The target is dihydroorotate dehydrogenase from Alphaproteobacteria.

Target sequence: MAYIYKIVPRNEWVEAEKLGLYNGSDIDAQDGFIHFSQEEQVADTANKHFRNQKDLLLICVDTHALDQNVLKYEISRGGALFPHLYGVLPLKSIVKIQEFLSDENGYFSFKERDD

Starting binder: LNEEFMELFREFQHAEFEENQLEAQIEIVRRKPNLSRRQKRALIRYLRRIRGRLRRRRRRREEGYDDYYYDY

Structure prediction before any mutation:
């Protein structure tokens, strides 16, 4: 169920909106797929790779709107399964975009409300 | 948007490339007369993503590397 998340610098997202799709970061290009996080992986990913960065967006994606043949959950950091998209992200799959802010020390937290 | 641009993405998404074909495909995209600079960059980035995946798969076969250490 059914949401996955991507931390994206705003300037990259502006380019994606001009194109009509999101084609991933330079790291995604090097690795061969677009990296995503499950909800519980977002904060750790942010603190490992995006600490102290400003002007970030958190993009929430409905996995049911993606081609299931190109969405893979693969073992990665810590032996956990991470969502990897072997395609492009169509903008119609996005359910929410939010500012993703760190605290005064540059650390991120994240949890979807489910109440 | 440009129908050729979206069509090329669909084509590349379904194509079965060998690693040695991708540099030629990148050069073909660079020379497309009817795509914008932004569109060419996006297609080239996608082809590089395919190339990276193929290179990693080859490295695993030949060198035994495990390359899932860093997730973003």
């Amino acid at each position: 169920m059914a949401y996955i998340y991507k931390i994206v610098p705003r300037n990259e997202w502006v380019e994606a909106e001009k194109l009509g799709l999101y084609n991933g970061s330079d790291i995604d290009a090097q690795d061969g797929f677009i990296h995503f996080s499950q909800e519980e992986q977002v904060a750790d990913t942010a603190n490992k790779h995006f600490r102290n960065q400003k002007d970030l967006l958190l993009i929430c994606v409905d996995t049911h709107a993606l081609d299931q043949n190109v969405l893979k959950y693969e073992i990665s950091r810590g032996g956990a399964l991470f969502p990897h998209l072997y395609g492009v992200l169509p903008l119609k799959s996005i359910v929410k975009i939010q500012e993703f802010l760190s605290d005064e020390n540059g650390y991120f937290s994240f949890k979807e409300r489910d109440d | 948007l440009n129908e050729e641009f979206m069509e090329l993405f669909r084509e590349f998404q379904h194509a079965e490339f060998e690693e040695n074909q991708l540099e030629a495909q990148i050069e073909i995209v660079r020379r497309k007369p009817n795509l914008s600079r932004r569109q060419k960059r996006a297609l080239i980035r996608y082809l590089r993503r395919i190339r990276g995946r193929l290179r990693r798969r080859r490295r695993r076969r030949e060198e035994g590397y495990d390359d899932y250490y860093y997730d973003y």

All structures and binding effects here, however plausible, are computed rather than measured.

What do R45H, D71N and Y72V do to affinity? In the starting binder, the initial template, Arg45 pairs with target Asp26, Asp71 hydrogen-bonds to target His35, Ser76 and His84, and Tyr72 lies against target Ile27, His35, His49 and Phe50.

Prediction: They leave it about the same, and the template stays. His45 keeps hydrogen bonds to the target backbone, but Asn71 and Val72 largely let go, so the original tail may contribute little.

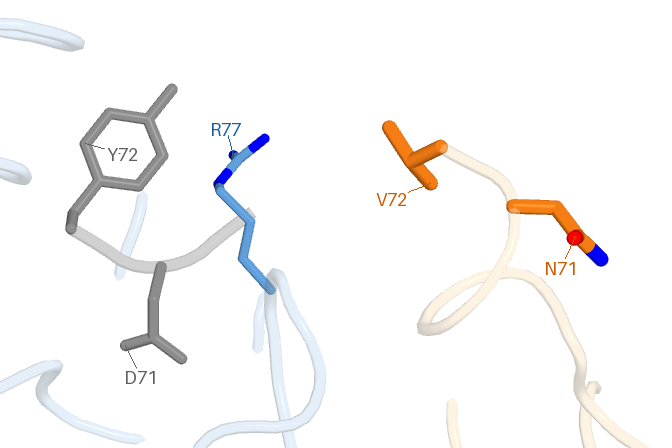
D71N and Y72V near target Arg77, with old side chains gray, new ones orange and target residues blue. Here and below, any dashes link polar atoms that lie close in one sampled model; the text goes by what most predictions agree on, which may be fewer bonds.

True or false: the F9E, R38D, R49I mutant is predicted to bind less tightly than the template. Binder Phe9 touches target Leu21, Asn23 and Val88, Arg38 pairs with target Glu15, and Arg49 hydrogen-bonds to the target backbone.

Prediction: True. No reliable pose emerges; a charge beside nonpolar residues or a reversed salt bridge could be responsible.

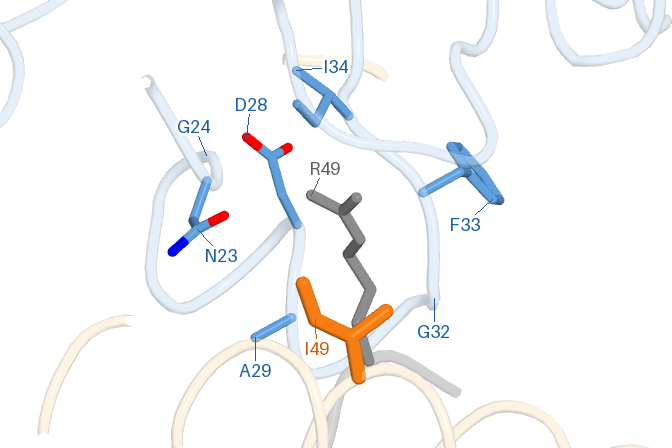
R49I with target Asn23, Asp28, Phe33 and Ile34.

What does A42T do to binding? Binder Ala42, in helix 3, touches target Leu19 and hydrogen-bonds through its backbone to target Asn23.

Prediction: It impairs binding. The new contacts are uncertain, but beta-branched threonine may suit this helical site poorly.

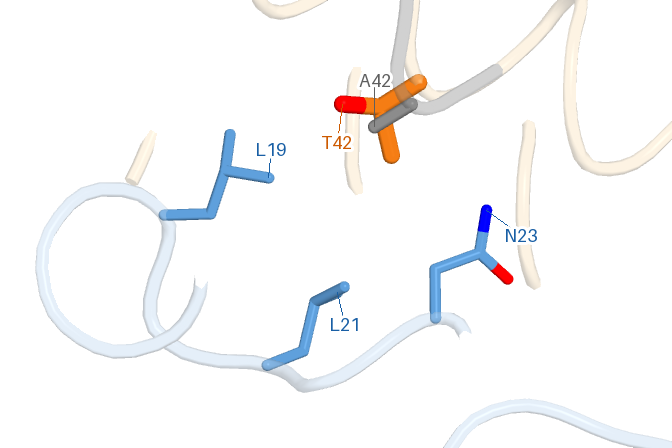
A42T with target Leu19, Leu21 and Asn23.

Should I expect F5L to boost binding? Binder Phe5, in helix 1, rests on target Leu19 and Leu21.

Prediction: No, expect little change. Leu5 only grazes target Leu19, though hydrogen bonds gained elsewhere may compensate.

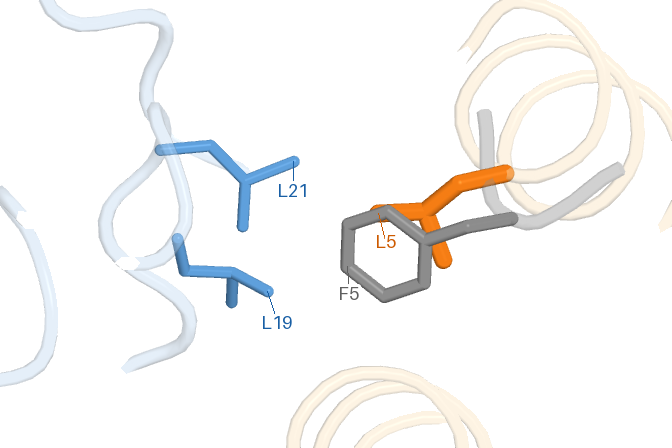
F5L with target Leu19 and Leu21.

What does Y68N do to affinity? Tyr68, in the binder's tail, just brushes target Arg77.

Prediction: It leaves affinity much as it is. The pose is uncertain, but so faint a contact probably offers little to lose.

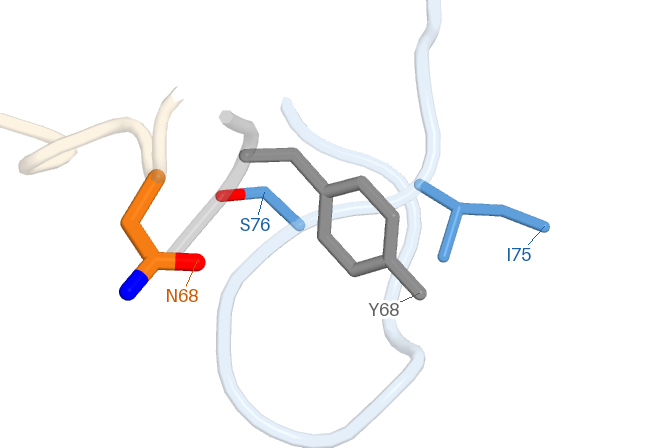
Y68N with target Ile75 and Ser76.

True or false: F9V, A42E and Y72F together are expected to loosen binding. Binder Phe9, Ala42 and Tyr72 touch target Leu21, Leu19 and His35, respectively.

Prediction: True. Without a dependable structure, both the lost ring at 9 and the added charge at 42 are suspects.

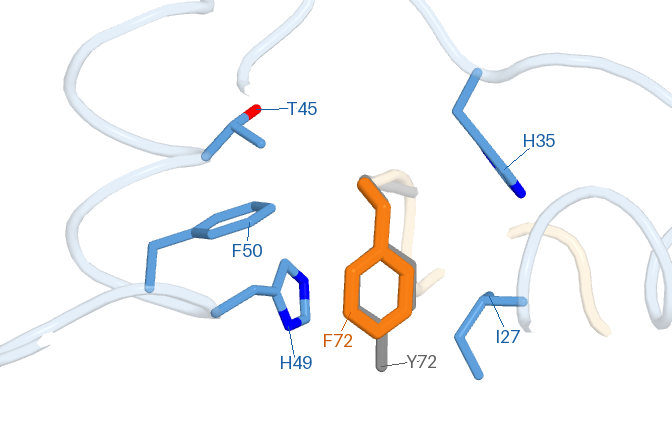
Y72F with target Ile27, His35, His49 and Phe50.

How do L1A, A42M and R56H affect binding? Binder Leu1 has no lasting contact, Ala42 meets target Leu19, and Arg56 forms a salt bridge with target Asp31.

Prediction: They leave it essentially unchanged. Placement is unclear, but tolerance of methionine suggests that size alone is not the problem at 42.

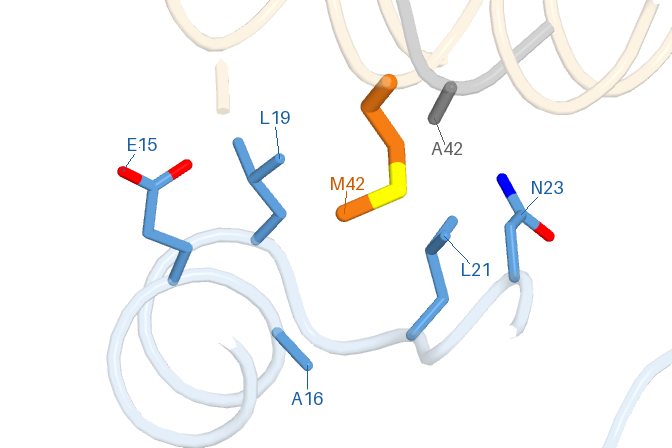
A42M with target Glu15, Leu19, Leu21 and Asn23.

Should I expect a boost from R45N, R56Q and Y72S? Binder Arg45 and Arg56 pair with target Asp26 and Asp31, while Tyr72 sits against target His35, His49 and Phe50.

Prediction: No, expect a decline. The pose is unresolved; losing both salt bridges and the ring together may be too much.

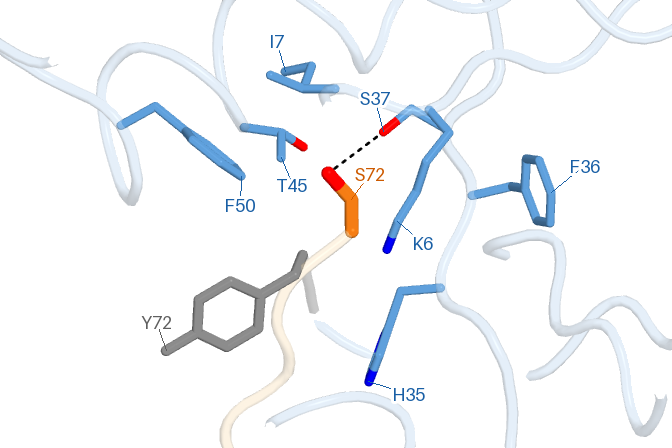
Y72S with target His35, Thr45 and Phe50.

What happens to affinity with F5E, H14N and R49M? Binder Phe5 covers target Leu19 and Leu21, His14 has no stable partner, and Arg49 hydrogen-bonds to the backbone of target Asn23 and Gly87.

Prediction: It falls. Glutamate beside the target's leucines is a plausible cause, though no trustworthy pose confirms it.

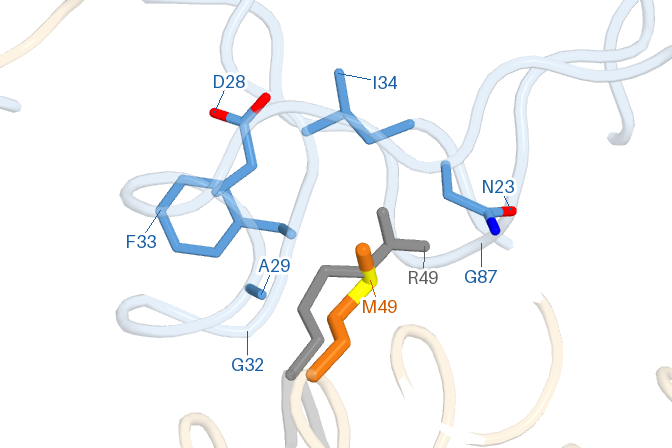
R49M with target Asn23, Phe33 and Gly87.

True or false: the R45L, D71N, Y72L mutant is predicted to bind less tightly. Binder Arg45 pairs with target Asp26, and Asp71 and Tyr72 both engage target His35 and His49.

Prediction: False; computed binding is roughly equal. The new contacts are unknown, but these original side chains again look replaceable.

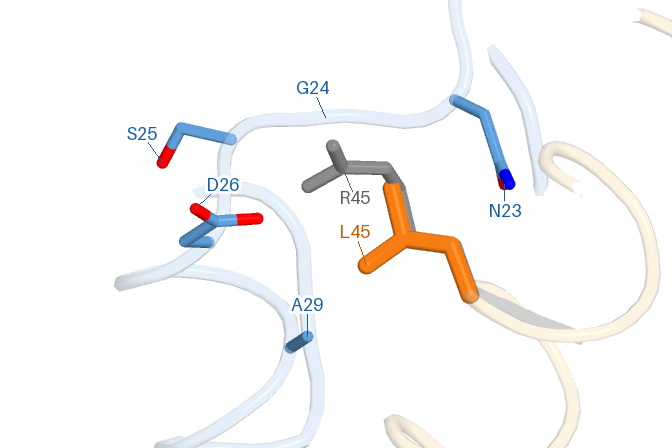
R45L with target Gly24, Ser25 and Asp26.

What does Q39M do to binding? Binder Gln39, in helix 3, skims target Leu19.

Prediction: Binding stays about level. Met39 finds no lasting contact, so its hydrophobicity probably goes unused.

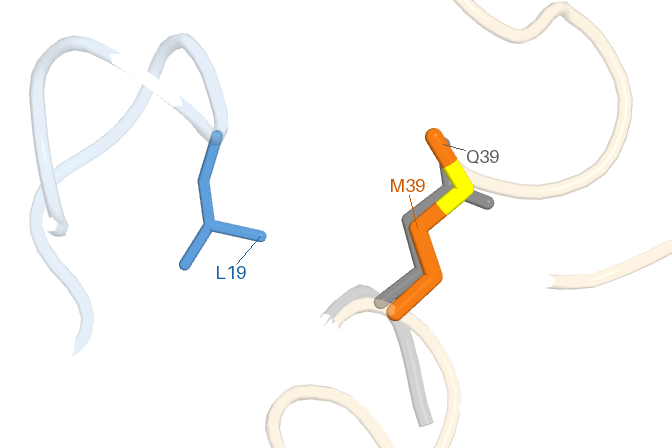
Q39M with target Leu19.

Should R38L, R45Q and Y72Q boost binding? Binder Arg38 pairs with target Glu15 near target Lys18, Arg45 pairs with target Asp26, and Tyr72 touches target Phe50.

Prediction: No, expect no real change. The geometry is uncertain; relieving repulsion from target Lys18 might offset some losses.

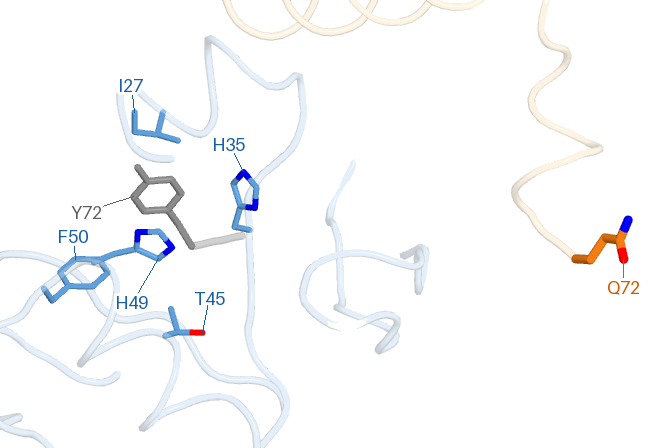
Y72Q with target Ile27, His35, His49 and Phe50.

What does R56H alone do to affinity? Binder Arg56, in helix 3, pairs with target Asp31.

Prediction: It makes little difference. His56 has no steady partner, suggesting that this salt bridge is dispensable.

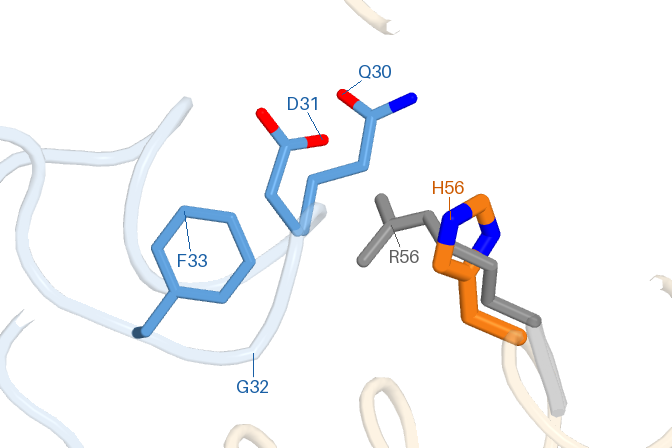
R56H with target Gln30, Asp31 and Phe33.

True or false: Y72W is expected to weaken binding. Tyr72 ends the binder, lying against target Ile27, His35, His49 and Phe50.

Prediction: False; the mutant is expected to bind more tightly and becomes the template. Trp72 nestles against target His35, Thr45, His49, Phe50 and Phe82, and its backbone hydrogen-bonds to target His35 and His84. The larger ring probably fills this aromatic site better, outweighing hydrogen bonds lost by binder Asp71.

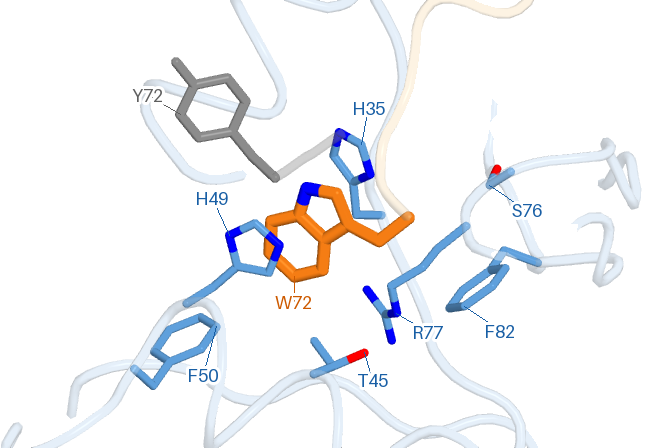
Y72W with target His35, Thr45, His49, Phe50 and Phe82.

How does R49M affect this template's binding? Binder Arg49 now touches target Ala29 and Gly32 and hydrogen-bonds to the backbone of target Gly87.

Prediction: It leaves binding about unchanged and is not kept. Met49 lies along target Asp28, Ala29, Gly32 and Phe33, perhaps trading a hydrogen bond for comparable packing.

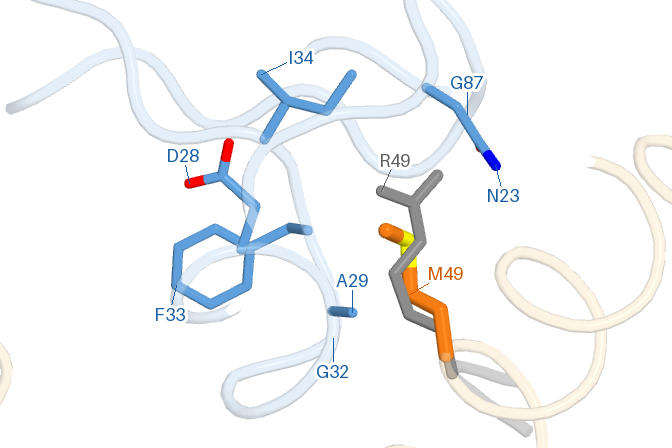
R49M with target Asp28, Ala29, Gly32 and Phe33.

Should I expect F5V, I28R and R49M to boost binding? Binder Phe5 covers target Leu19 and Leu21, Ile28 in helix 2 has no stable target contact, and Arg49 meets target Ala29, Gly32 and Gly87.

Prediction: No, expect similar binding. Met49 still touches target Ala29 and Gly32, while Val5 and Arg28 hold no contact, suggesting that the ring at 5 is optional.

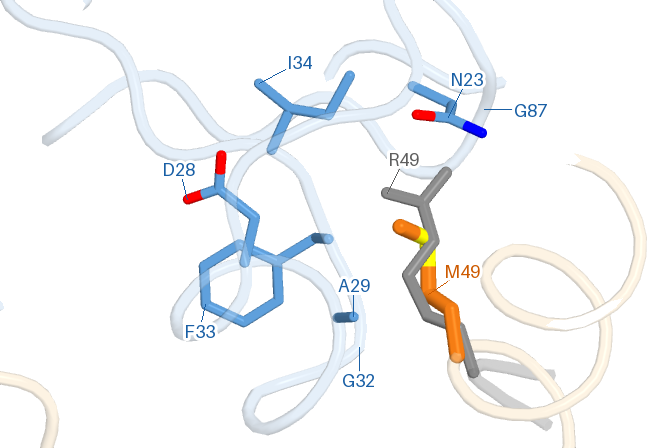
R49M with target Ala29, Gly32 and Gly87.

What do L1P, Q39E and R48Q do to affinity? Binder Leu1 and Arg48 make no lasting target contact, and Gln39 grazes target Leu19.

Prediction: They raise it greatly, and this mutant becomes the template. Pro1 rests on target Leu19, while Glu39 and Gln48 only brush target Leu19 and Ala29, respectively. Binder Tyr46 also gains contact with target Asn23. The new packing may help, as may reduced positive charge on arginine-rich helix 3, but these modest contacts do not fully explain the gain, and no swap can be credited alone.

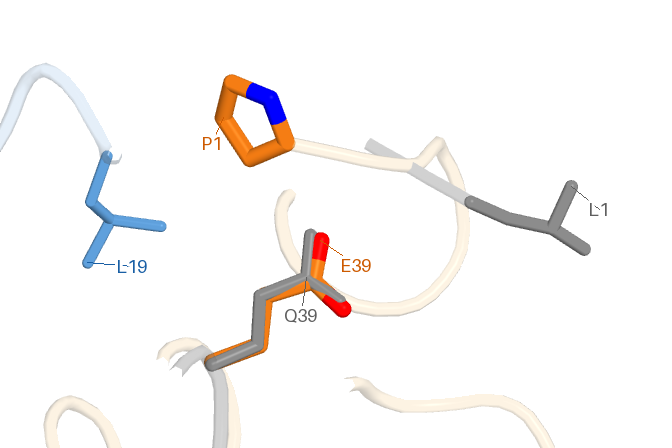
L1P and Q39E with target Leu19.

True or false: the R49M, D67Y, Y70P mutant is predicted to bind less tightly than the template. Binder Arg49 hydrogen-bonds to target Asn23 and Gly87 and lies along the target's Asp28 to Ile34 stretch. Binder Asp67 has no steady partner, and Tyr70 meets target Asp31, Phe33 and Arg77.

Prediction: False; it is expected to bind more tightly, and all three swaps are kept. Met49 contacts target Asp28, Ala29, Phe33 and Ile34, Pro70 touches target Phe33, and Tyr67 stays unengaged. Binder Asp71 takes over the backbone hydrogen bond with target Arg77. Since R49M alone is neutral on an earlier template, proline stiffening the tail is a plausible but untested explanation.

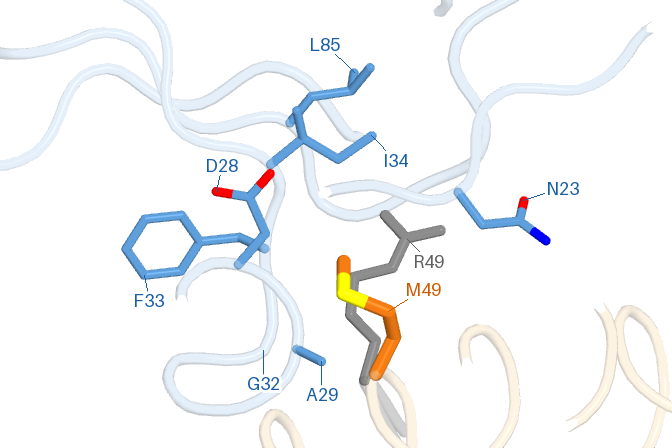
R49M with target Asp28, Ala29, Phe33 and Ile34.

The best design overall carries L1P, Q39E, R48Q, R49M, D67Y, Y70P and Y72W, and is predicted to bind far better than the start, with a confidently modelled interface.

Final binder: PNEEFMELFREFQHAEFEENQLEAQIEIVRRKPNLSRREKRALIRYLQMIRGRLRRRRRRREEGYDYYYPDW

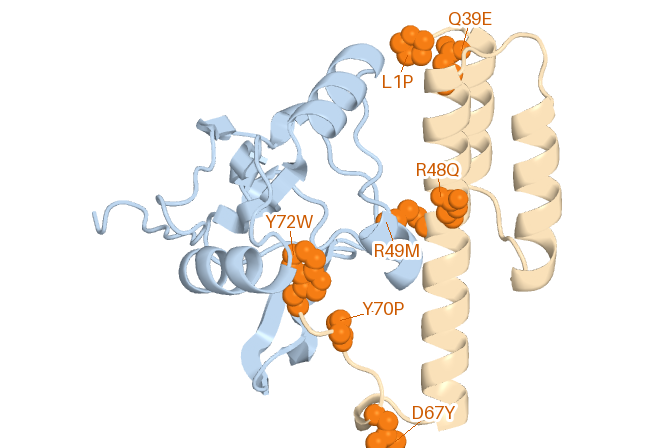
The final complex, with the target pale blue, the binder pale orange and the swapped side chains as orange spheres.

The predictions favor tryptophan at binder position 72, against target His35, Thr45, His49, Phe50 and Phe82; this is the only gain traced to a single swap. They also favor two sets of binder residues: Pro1 on target Leu19 together with Glu39 and Gln48, and nonpolar Met49 and Pro70 on target Phe33 together with Tyr67. The modelled interface further rests on the binder's aromatic Phe9 and Tyr46 against target Val88, and on Arg38 and Arg45 paired with target Glu15 and Asp26, although both arginines appear replaceable. Binder position 5 accepts smaller nonpolar side chains, and position 42 suits alanine and seems to tolerate methionine.

The clearest thing to avoid is threonine at 42. Acidic residues at binder positions 5, 9, 38 and 42, loss of the Phe9 ring, and simultaneous loss of Arg45, Arg56 and the terminal ring are also disfavored, though that evidence comes only from combined swaps.